Mutating a minibinder against a response regulator domain

The target is a response regulatory domain-containing protein from Verrucomicrobiota. The site lies mostly on loops, taking in the target's two chain ends and the surface between them, and a 93-residue helical minibinder is placed against it.

Target sequence: MTKPLALVFYENLLPGSQIINRLTDLNYRVLSFHDSYLIEDQAEREKPLVVIADLTSRKTDVCAAIKKLKENPATQHVPVLAFTSQKNVELQTAAREAGATLVASDTVILDQLPQLLEQALHLD

Starting binder sequence: MNFEEIDLSALSPEELKEVAEEFIREYVGGVEISERERNKFYRFFHILKRADEDIAEKDLEVAFRFLRKNRKRFPKAARFFLKKLEAIKRKQQ

The two are predicted to dock like this:
């Protein structure tokens, strides 16, 4: 059976690499990248089941990238599980407003990834 | 419109969205749905567009779960999608 595909954008090695390892243990194929400007094009080309996005970016506006993903008819249906530090309440709020399906803290996404995936895929 | 006769694989994403919106208007009608539920119908059409590709079982499971749970709210829509998704699943076995 074909494994589901998760696209993972992150710039921070932690928790980014740990999330990839956990997805692999859950039998996901993982395609990861470090430039949020690629999220829309990769999602359109690769047709993932879910996008997981690290909101903490020095160089790019990840919430704007999420918004573009949700405005594109080819990708708007793809759920987005976004994460950042618990302290970044404004960034978390902006991600929800941009259209993220769920927003989690770094600690929660590492501890609860299977449950968050279940929620993101079925909450709609 | 006769949705059974549309070649979904030939549609652009914009055209597919237009078909999905017409489908919602005709097969869901006056039933109030959320934006998240509307996006579920878009997802299902994207799956149907890719019917000739290998579709991950998890992608089909998500669709089946929603459609079966909501069968009584959207009986025409649910029957349409369940029939086509079952055919995709059988083809991949």
């Amino acid at each position: 059976m074909t494994k589901p595909l998760a696209l993972v954008f992150y710039e921070n090695l932690l928790p980014g690499s740990q999330i990839i390892n956990r997805l692999t243990d859950l039998n996901y194929r993982v395609l990861s990248f470090h430039d949020s400007y690629l999220i829309e094009d990769q999602a359109e080309r690769e047709k993932p089941l879910v996008v997981i996005a690290d909101l903490t970016s020095r160089k790019t506006d990840v919430c704007a990238a999420i918004k573009k993903l949700k405005e594109n008819p080819a990708t708007q249906h793809v759920p987005v599980l976004a994460f950042t530090s618990q302290k970044n309440v404004e960034l978390q709020t902006a991600a929800r407003e941009a259209g993220a399906t769920l927003v989690a803290s770094d600690t929660v996404i590492l501890d609860q990834l299977p449950q968050l995936l279940e929620q993101a895929l079925h909450l709609d | 419109m006769n949705f059974e006769e549309i070649d979904l694989s030939a549609l652009s994403p914009e055209e597919l969205k237009e078909v999905a919106e017409e489908f919602i208007r005709e097969y869901v009608g006056g039933v109030e749905i959320s934006e998240r539920e509307r996006n579920k119908f878009y997802r299902f059409f994207h799956i149907l567009k890719r019917a000739d590709e290998d579709i991950a079982e998890k992608d089909l499971e998500v669709a089946f779960r929603f459609l079966r749970k909501n069968r009584k709210r959207f009986p025409k829509a649910a029957r349409f999608f369940l029939k086509k998704l079952e055919a995709i699943k059988r083809k991949q076995q």

At the outset, the binder's first two helices meet the target loop from P73 to H77, its second and third helices flank the target's C-terminal end, and the start of its third helix lies by target P4 and L49. Each mutant is compared with the parent, the best design up to that point. All structures described here, and all gains and losses in binding, are computed rather than measured.

With D54M, predicted binding suffers badly. This binder loop position only grazes target T2, whether as aspartate or methionine. The binder nevertheless shifts, losing the hydrogen bond from its N39 to target Q76. The local contacts do not explain this, though aspartate may help shape the loop.

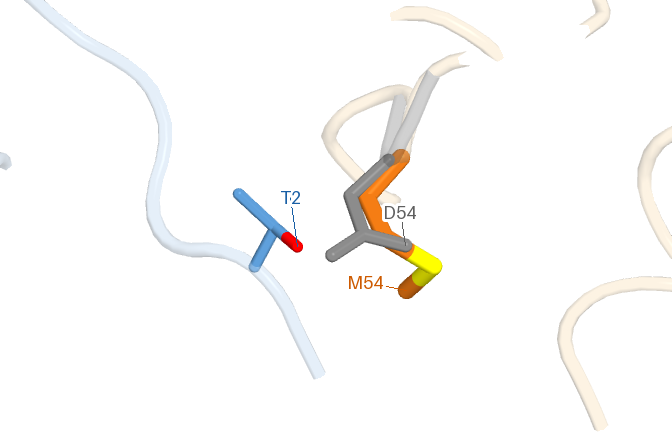
D54M beside target T2, with the old side chain in gray, the new one in orange and target residues in blue. In every panel, a dashed line is a polar contact in that particular model; the text follows the consensus of the predictions, so the two can differ.

In silico, N39K with H46W should sharply lower affinity. On the second helix, K39 touches target Q76 without the asparagine's hydrogen bond, while W46 still lies against target A74 and H77 but loses the histidine's bond to the P73 backbone. Binder K17 also lets go of this target loop, which may need precisely placed polar groups more than bulk.

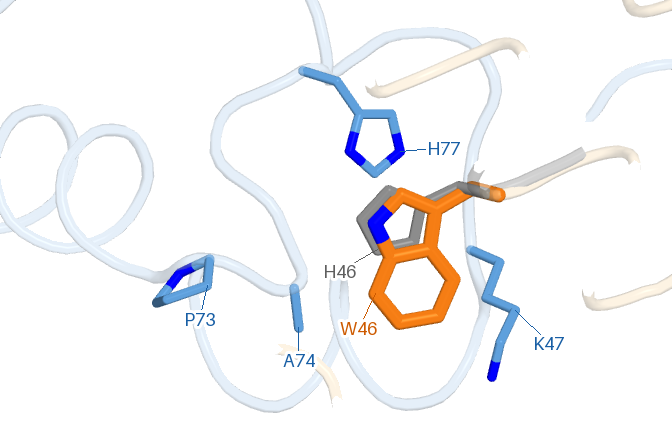
H46W with target K47, P73, A74 and H77.

For the P13A variant, modelled binding improves. Alanine rests against target P73 and A74 just as proline did, so the contacts offer no clear reason. A small residue that favors helices may simply suit this part of the first helix. P13A is carried forward.

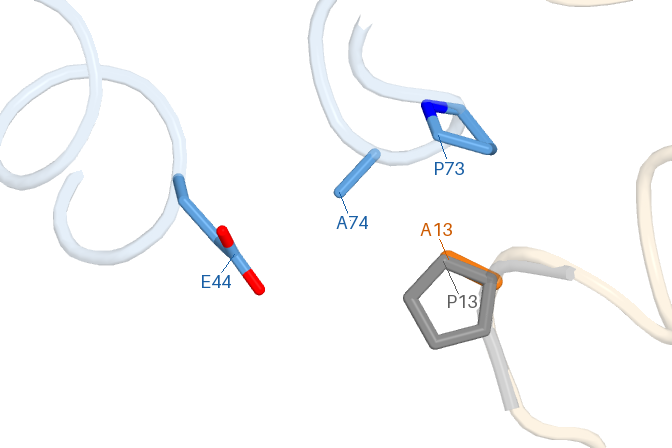
P13A with target E44, P73 and A74.

On the matter of E14K, binding is predicted to suffer greatly. Binder E14, in the first helix, only brushes target P73, yet the mutant has no reliable placement on the target. So slight a contact cannot account for this, and the charge reversal may act indirectly.

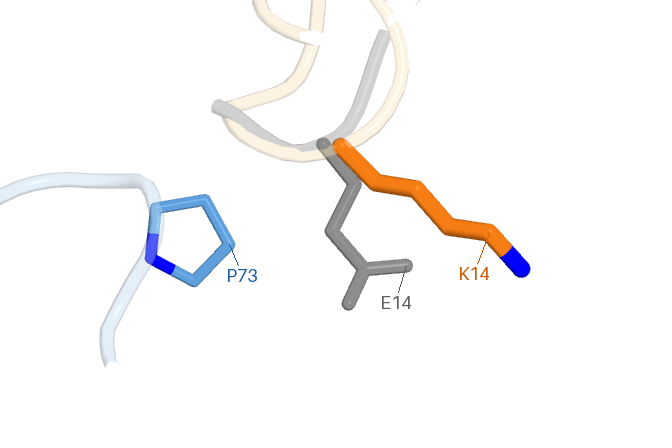
E14K overlaid on the parent complex, near target P73.

In silico, R43F with A56V should greatly weaken binding. The parent's R43, in the second helix, hydrogen-bonds to the backbone of target L49 and H77, and its loop residue A56 sits against target T2 and P4. No dependable complex emerges for the mutant. A rigid ring or a branched side chain may fit poorly, but the two effects cannot be separated.

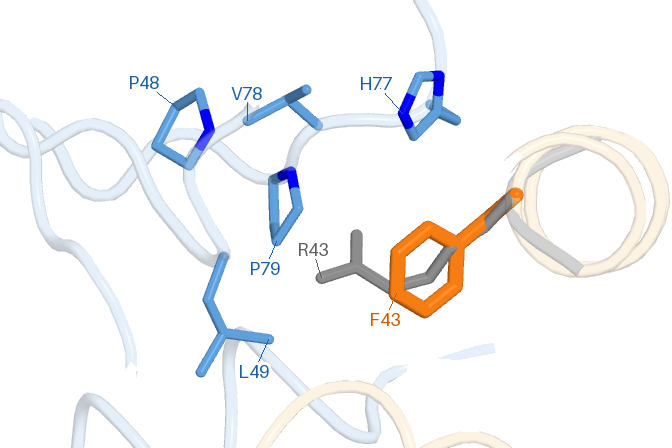
R43F overlaid on the parent complex, with target P48, L49 and H77 to P79.

For the A56W and V62H variant, predicted binding deteriorates markedly. W56 spreads over target T2 to L5 and L49, and H62, in the third helix, adds a hydrogen bond to target E118 while retaining L121 and H122. Binder L58's position, still a lysine here, loses target P4, and binder R65 loses its bond to target H122. The larger residues may gain their contacts by displacing neighbors.

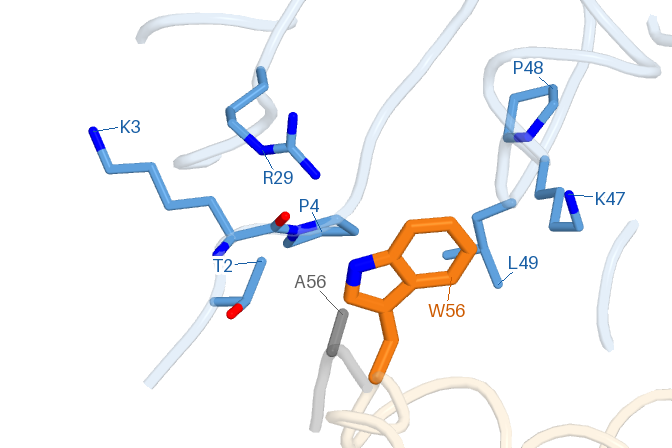
A56W with target T2, K3, P4 and L49.

With R43M, D59E and V62I together, binding is predicted to improve. M43 gives up the arginine's backbone bonds but stays against target H77, and E59 largely withdraws from target L49. I62 reaches L49 as well as target L121 and H122, plausibly filling this greasy patch better than valine. Binder E37 and K40 also gain target L123, and binder R65 forms a salt bridge with target D124. All three mutations are kept, with the credit undivided.

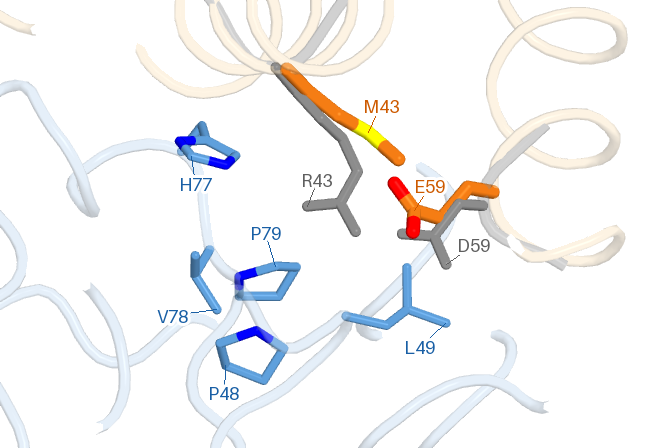
R43M and D59E with target P48, L49 and H77 to P79.

In silico, E59L should lower affinity steeply. Leucine, early in the third helix, makes fuller contact with target L49 than glutamate did, but binder E37 loses target L123 and binder N39 loses target H77. An added hydrophobic contact here may come at the expense of the overall fit.

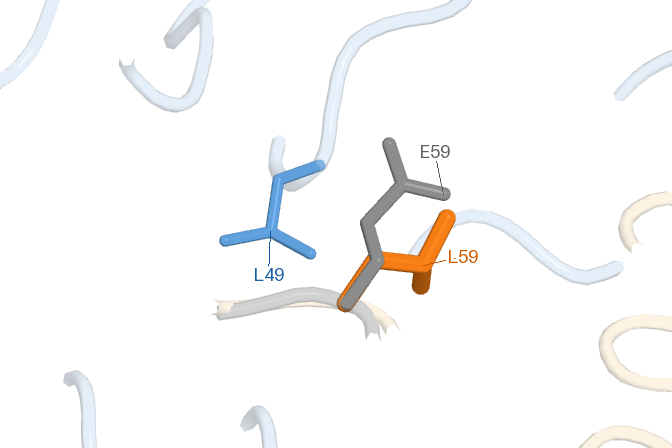
E59L beside target L49.

For the H46S and E59W variant, modelled binding deteriorates severely. The binder moves to another surface, with S46 against target L13 and L14 and W59 against target L14, P15 and L110. Serine is probably too short to replace the histidine's hold on target P73, A74 and H77, and tryptophan may favor a different hydrophobic patch.

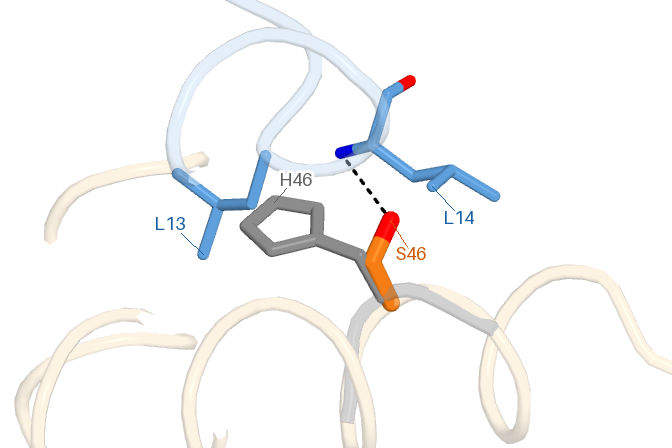
H46S with target L13 and L14, the parent binder overlaid on the mutant's position.

As for K17E with H46L, predicted binding suffers heavily, and the binder's position becomes uncertain. In the parent, K17 hydrogen-bonds to target Q76 and H46 to the target P73 backbone. Neither glutamate nor leucine ordinarily donates a side-chain hydrogen bond, so two ties to the same loop are probably cut at once.

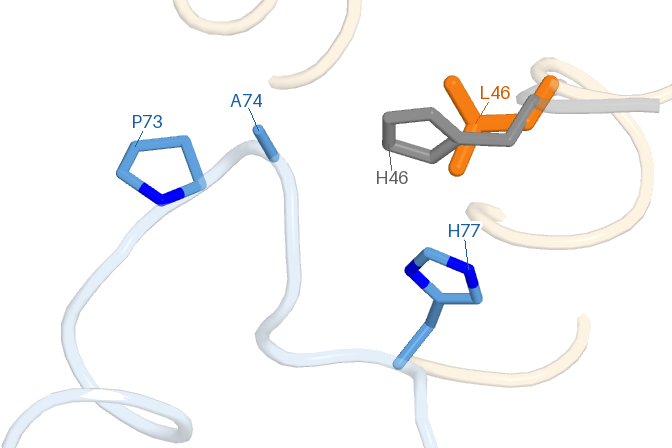
H46L with target P73, A74 and H77.

In silico, M43L should lower affinity. Leucine still touches target H77, but binder E37 and K40 lose target L123, the salt bridge from binder R65 to target D124 breaks, and E37 comes close to the like charge of D124. Flexible, unbranched methionine may seat the second helix better.

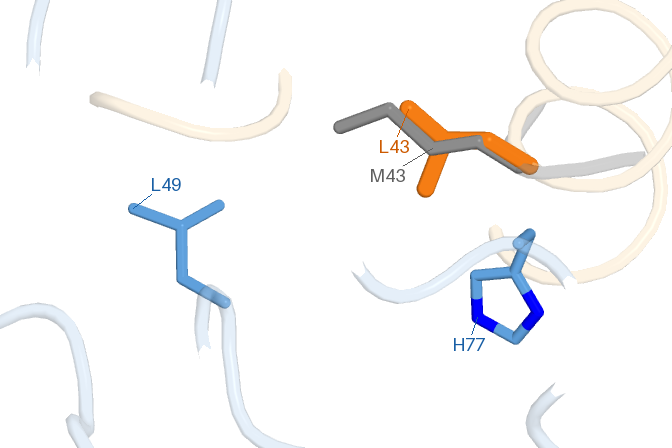
M43L with target L49 and H77.

For the R36L and E57V variant, binding is expected to deteriorate sharply. V57 keeps the contact with target M1 and L36 that with target L123, but the arginine's hydrogen bond to the target H122 backbone is gone. Binder E37, R65 and F66 also lose contacts with the target's tail, suggesting that R36 helps hold it in place, although E57V may contribute.

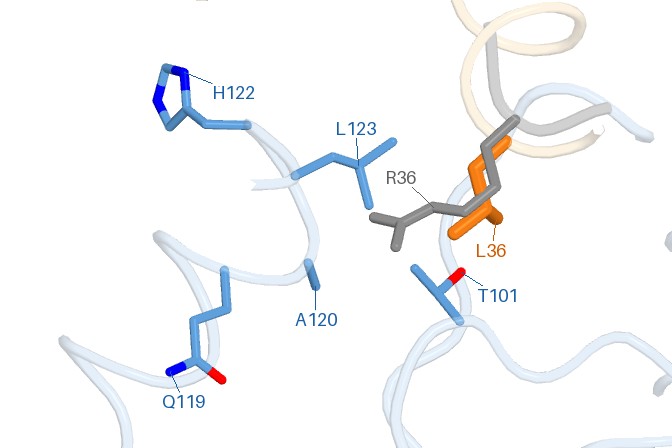
R36L with target T101, Q119, A120, H122 and L123.

With A13S, E57D and E59D, computed binding suffers greatly, and no convincing complex forms. The parent's residues lie by target P73 and A74, M1, and L49, respectively. Each replacement favors helices less, which may matter, but D59 was present in earlier parents and no single cause can be assigned.

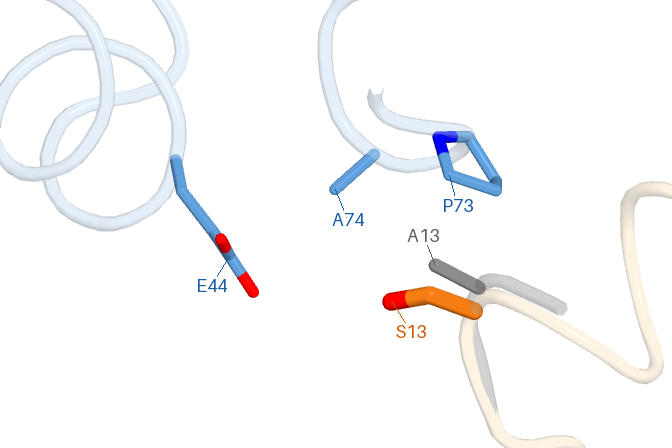
A13S overlaid on the parent complex, with target E44, P73 and A74.

In silico, K40M with I62V should reduce affinity. M40 touches target H122 but cannot reproduce the lysine's hydrogen bond to the target L121 backbone, and the shorter V62 no longer reaches target L49. Binder R65 and K69 both lose salt bridges to target D124. Either mutation could be loosening the hold on the target's C-terminal end.

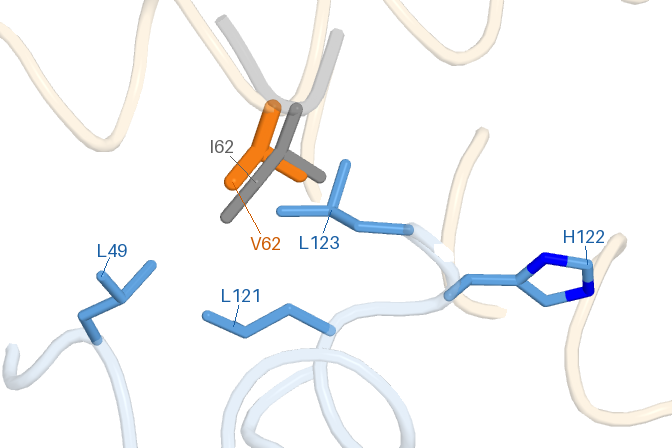
I62V with target L49 and L121 to L123.

For the K58L and K69Y variant, predicted binding improves. Both sit in the third helix and give up a salt bridge. L58 no longer pairs with target E118 but keeps P4 and L49, nonpolar neighbors that plausibly suit leucine, while Y69 lies against target D124. Binder R36 gains contact with target T101 and a bond to the A120 backbone. Exposed salt bridges often contribute little, which may make these two expendable. The pair is carried forward.

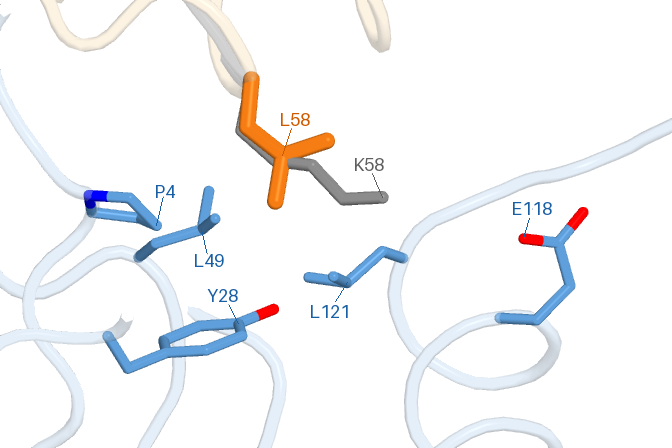
K58L with target P4, Y28, L49, E118 and L121.

On the matter of H46Q, R50Q and I62M, binding is predicted to suffer badly, with no trustworthy arrangement of the two proteins. The mutations alter the binder's contacts with the target's P73 loop, K47 and the L49–L121 patch all together. Losing H46 again accompanies a large decline, though never as the sole change.

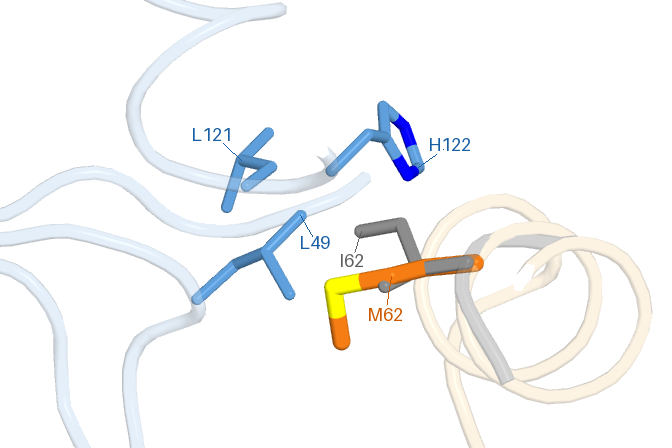
I62M with target L49, L121 and H122.

In silico, N70M should weaken binding. Asparagine, in the third helix, only skims target L123, and methionine finds no lasting partner. Binder Y69 moves from target D124 to L123, so the cost may come from rearranging the tail.

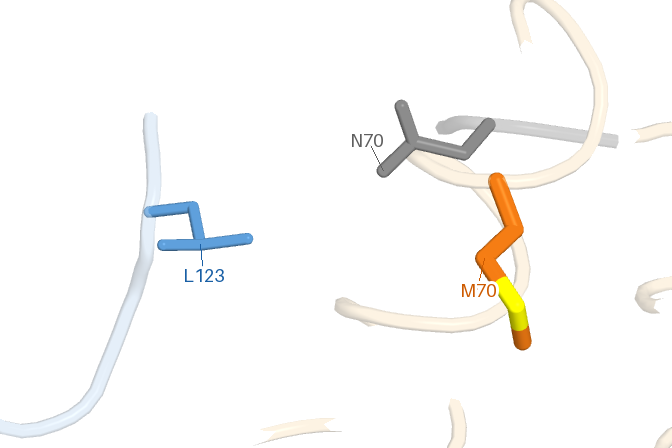
N70M near target L123.

For the A56K, E57N and N70L variant, modelled binding deteriorates considerably. K56 touches target T2 instead of P4, N57 loses target M1, and L70 makes no stable contact. Binder Y69 again trades target D124 for L123. The hold on both ends of the target appears disturbed.

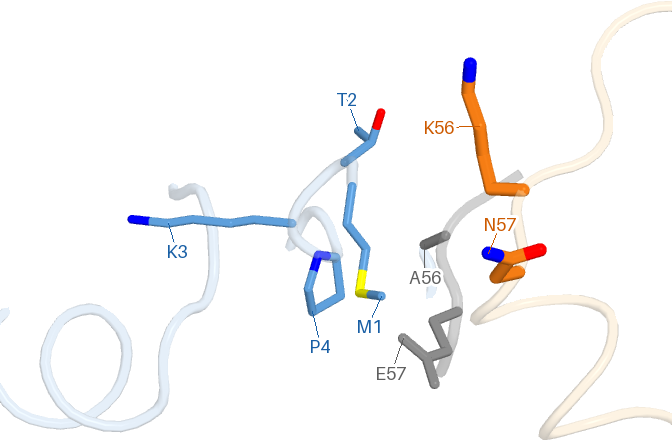
A56K and E57N with target M1 to P4.

The best design overall is the K58L and K69Y mutant, which also carries P13A, R43M, D59E and V62I. It is predicted to bind far better than the starting design, and its interface is modelled with confidence.

Final binder sequence: MNFEEIDLSALSAEELKEVAEEFIREYVGGVEISERERNKFYMFFHILKRADEDIAELELEIAFRFLRYNRKRFPKAARFFLKKLEAIKRKQQ

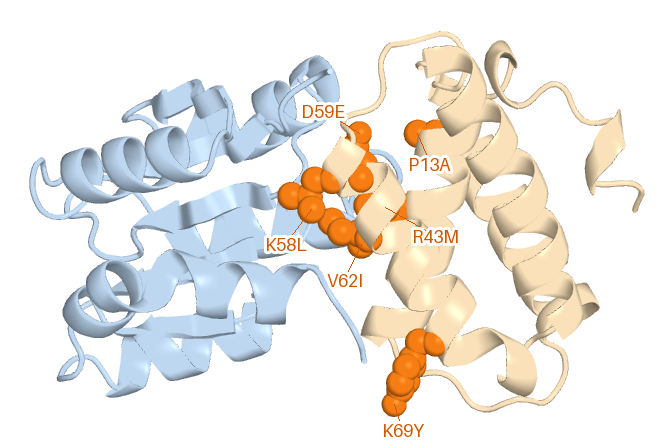
The final complex, with the target in pale blue, the binder in pale orange and side chains that differ from the start as orange spheres.

The predictions favor a binder that holds three parts of this target. At the target's P73 to H77 loop, they favor hydrogen bonds from binder K17, N39 and H46, supported by a small A13 and a flexible M43. Around target P4, L49 and L121, they favor moderate nonpolar side chains, namely binder A56, L58 and I62. At the target's C-terminal end, they favor binder R36 and K40 bonding to the backbone, R65 pairing with E118 and D124, and aromatic F66 and Y69 against L123 and D124. Several of these preferences rest on mutations made together and remain tentative.

The predictions disfavor removing those hydrogen-bond donors, enlarging binder position 56, placing leucine at 43 or reversing the charge at 14. They also disfavor hydrophobic residues at the peripheral binder positions 54, 59 and 70, where the polar side chains do better despite making little contact with the target.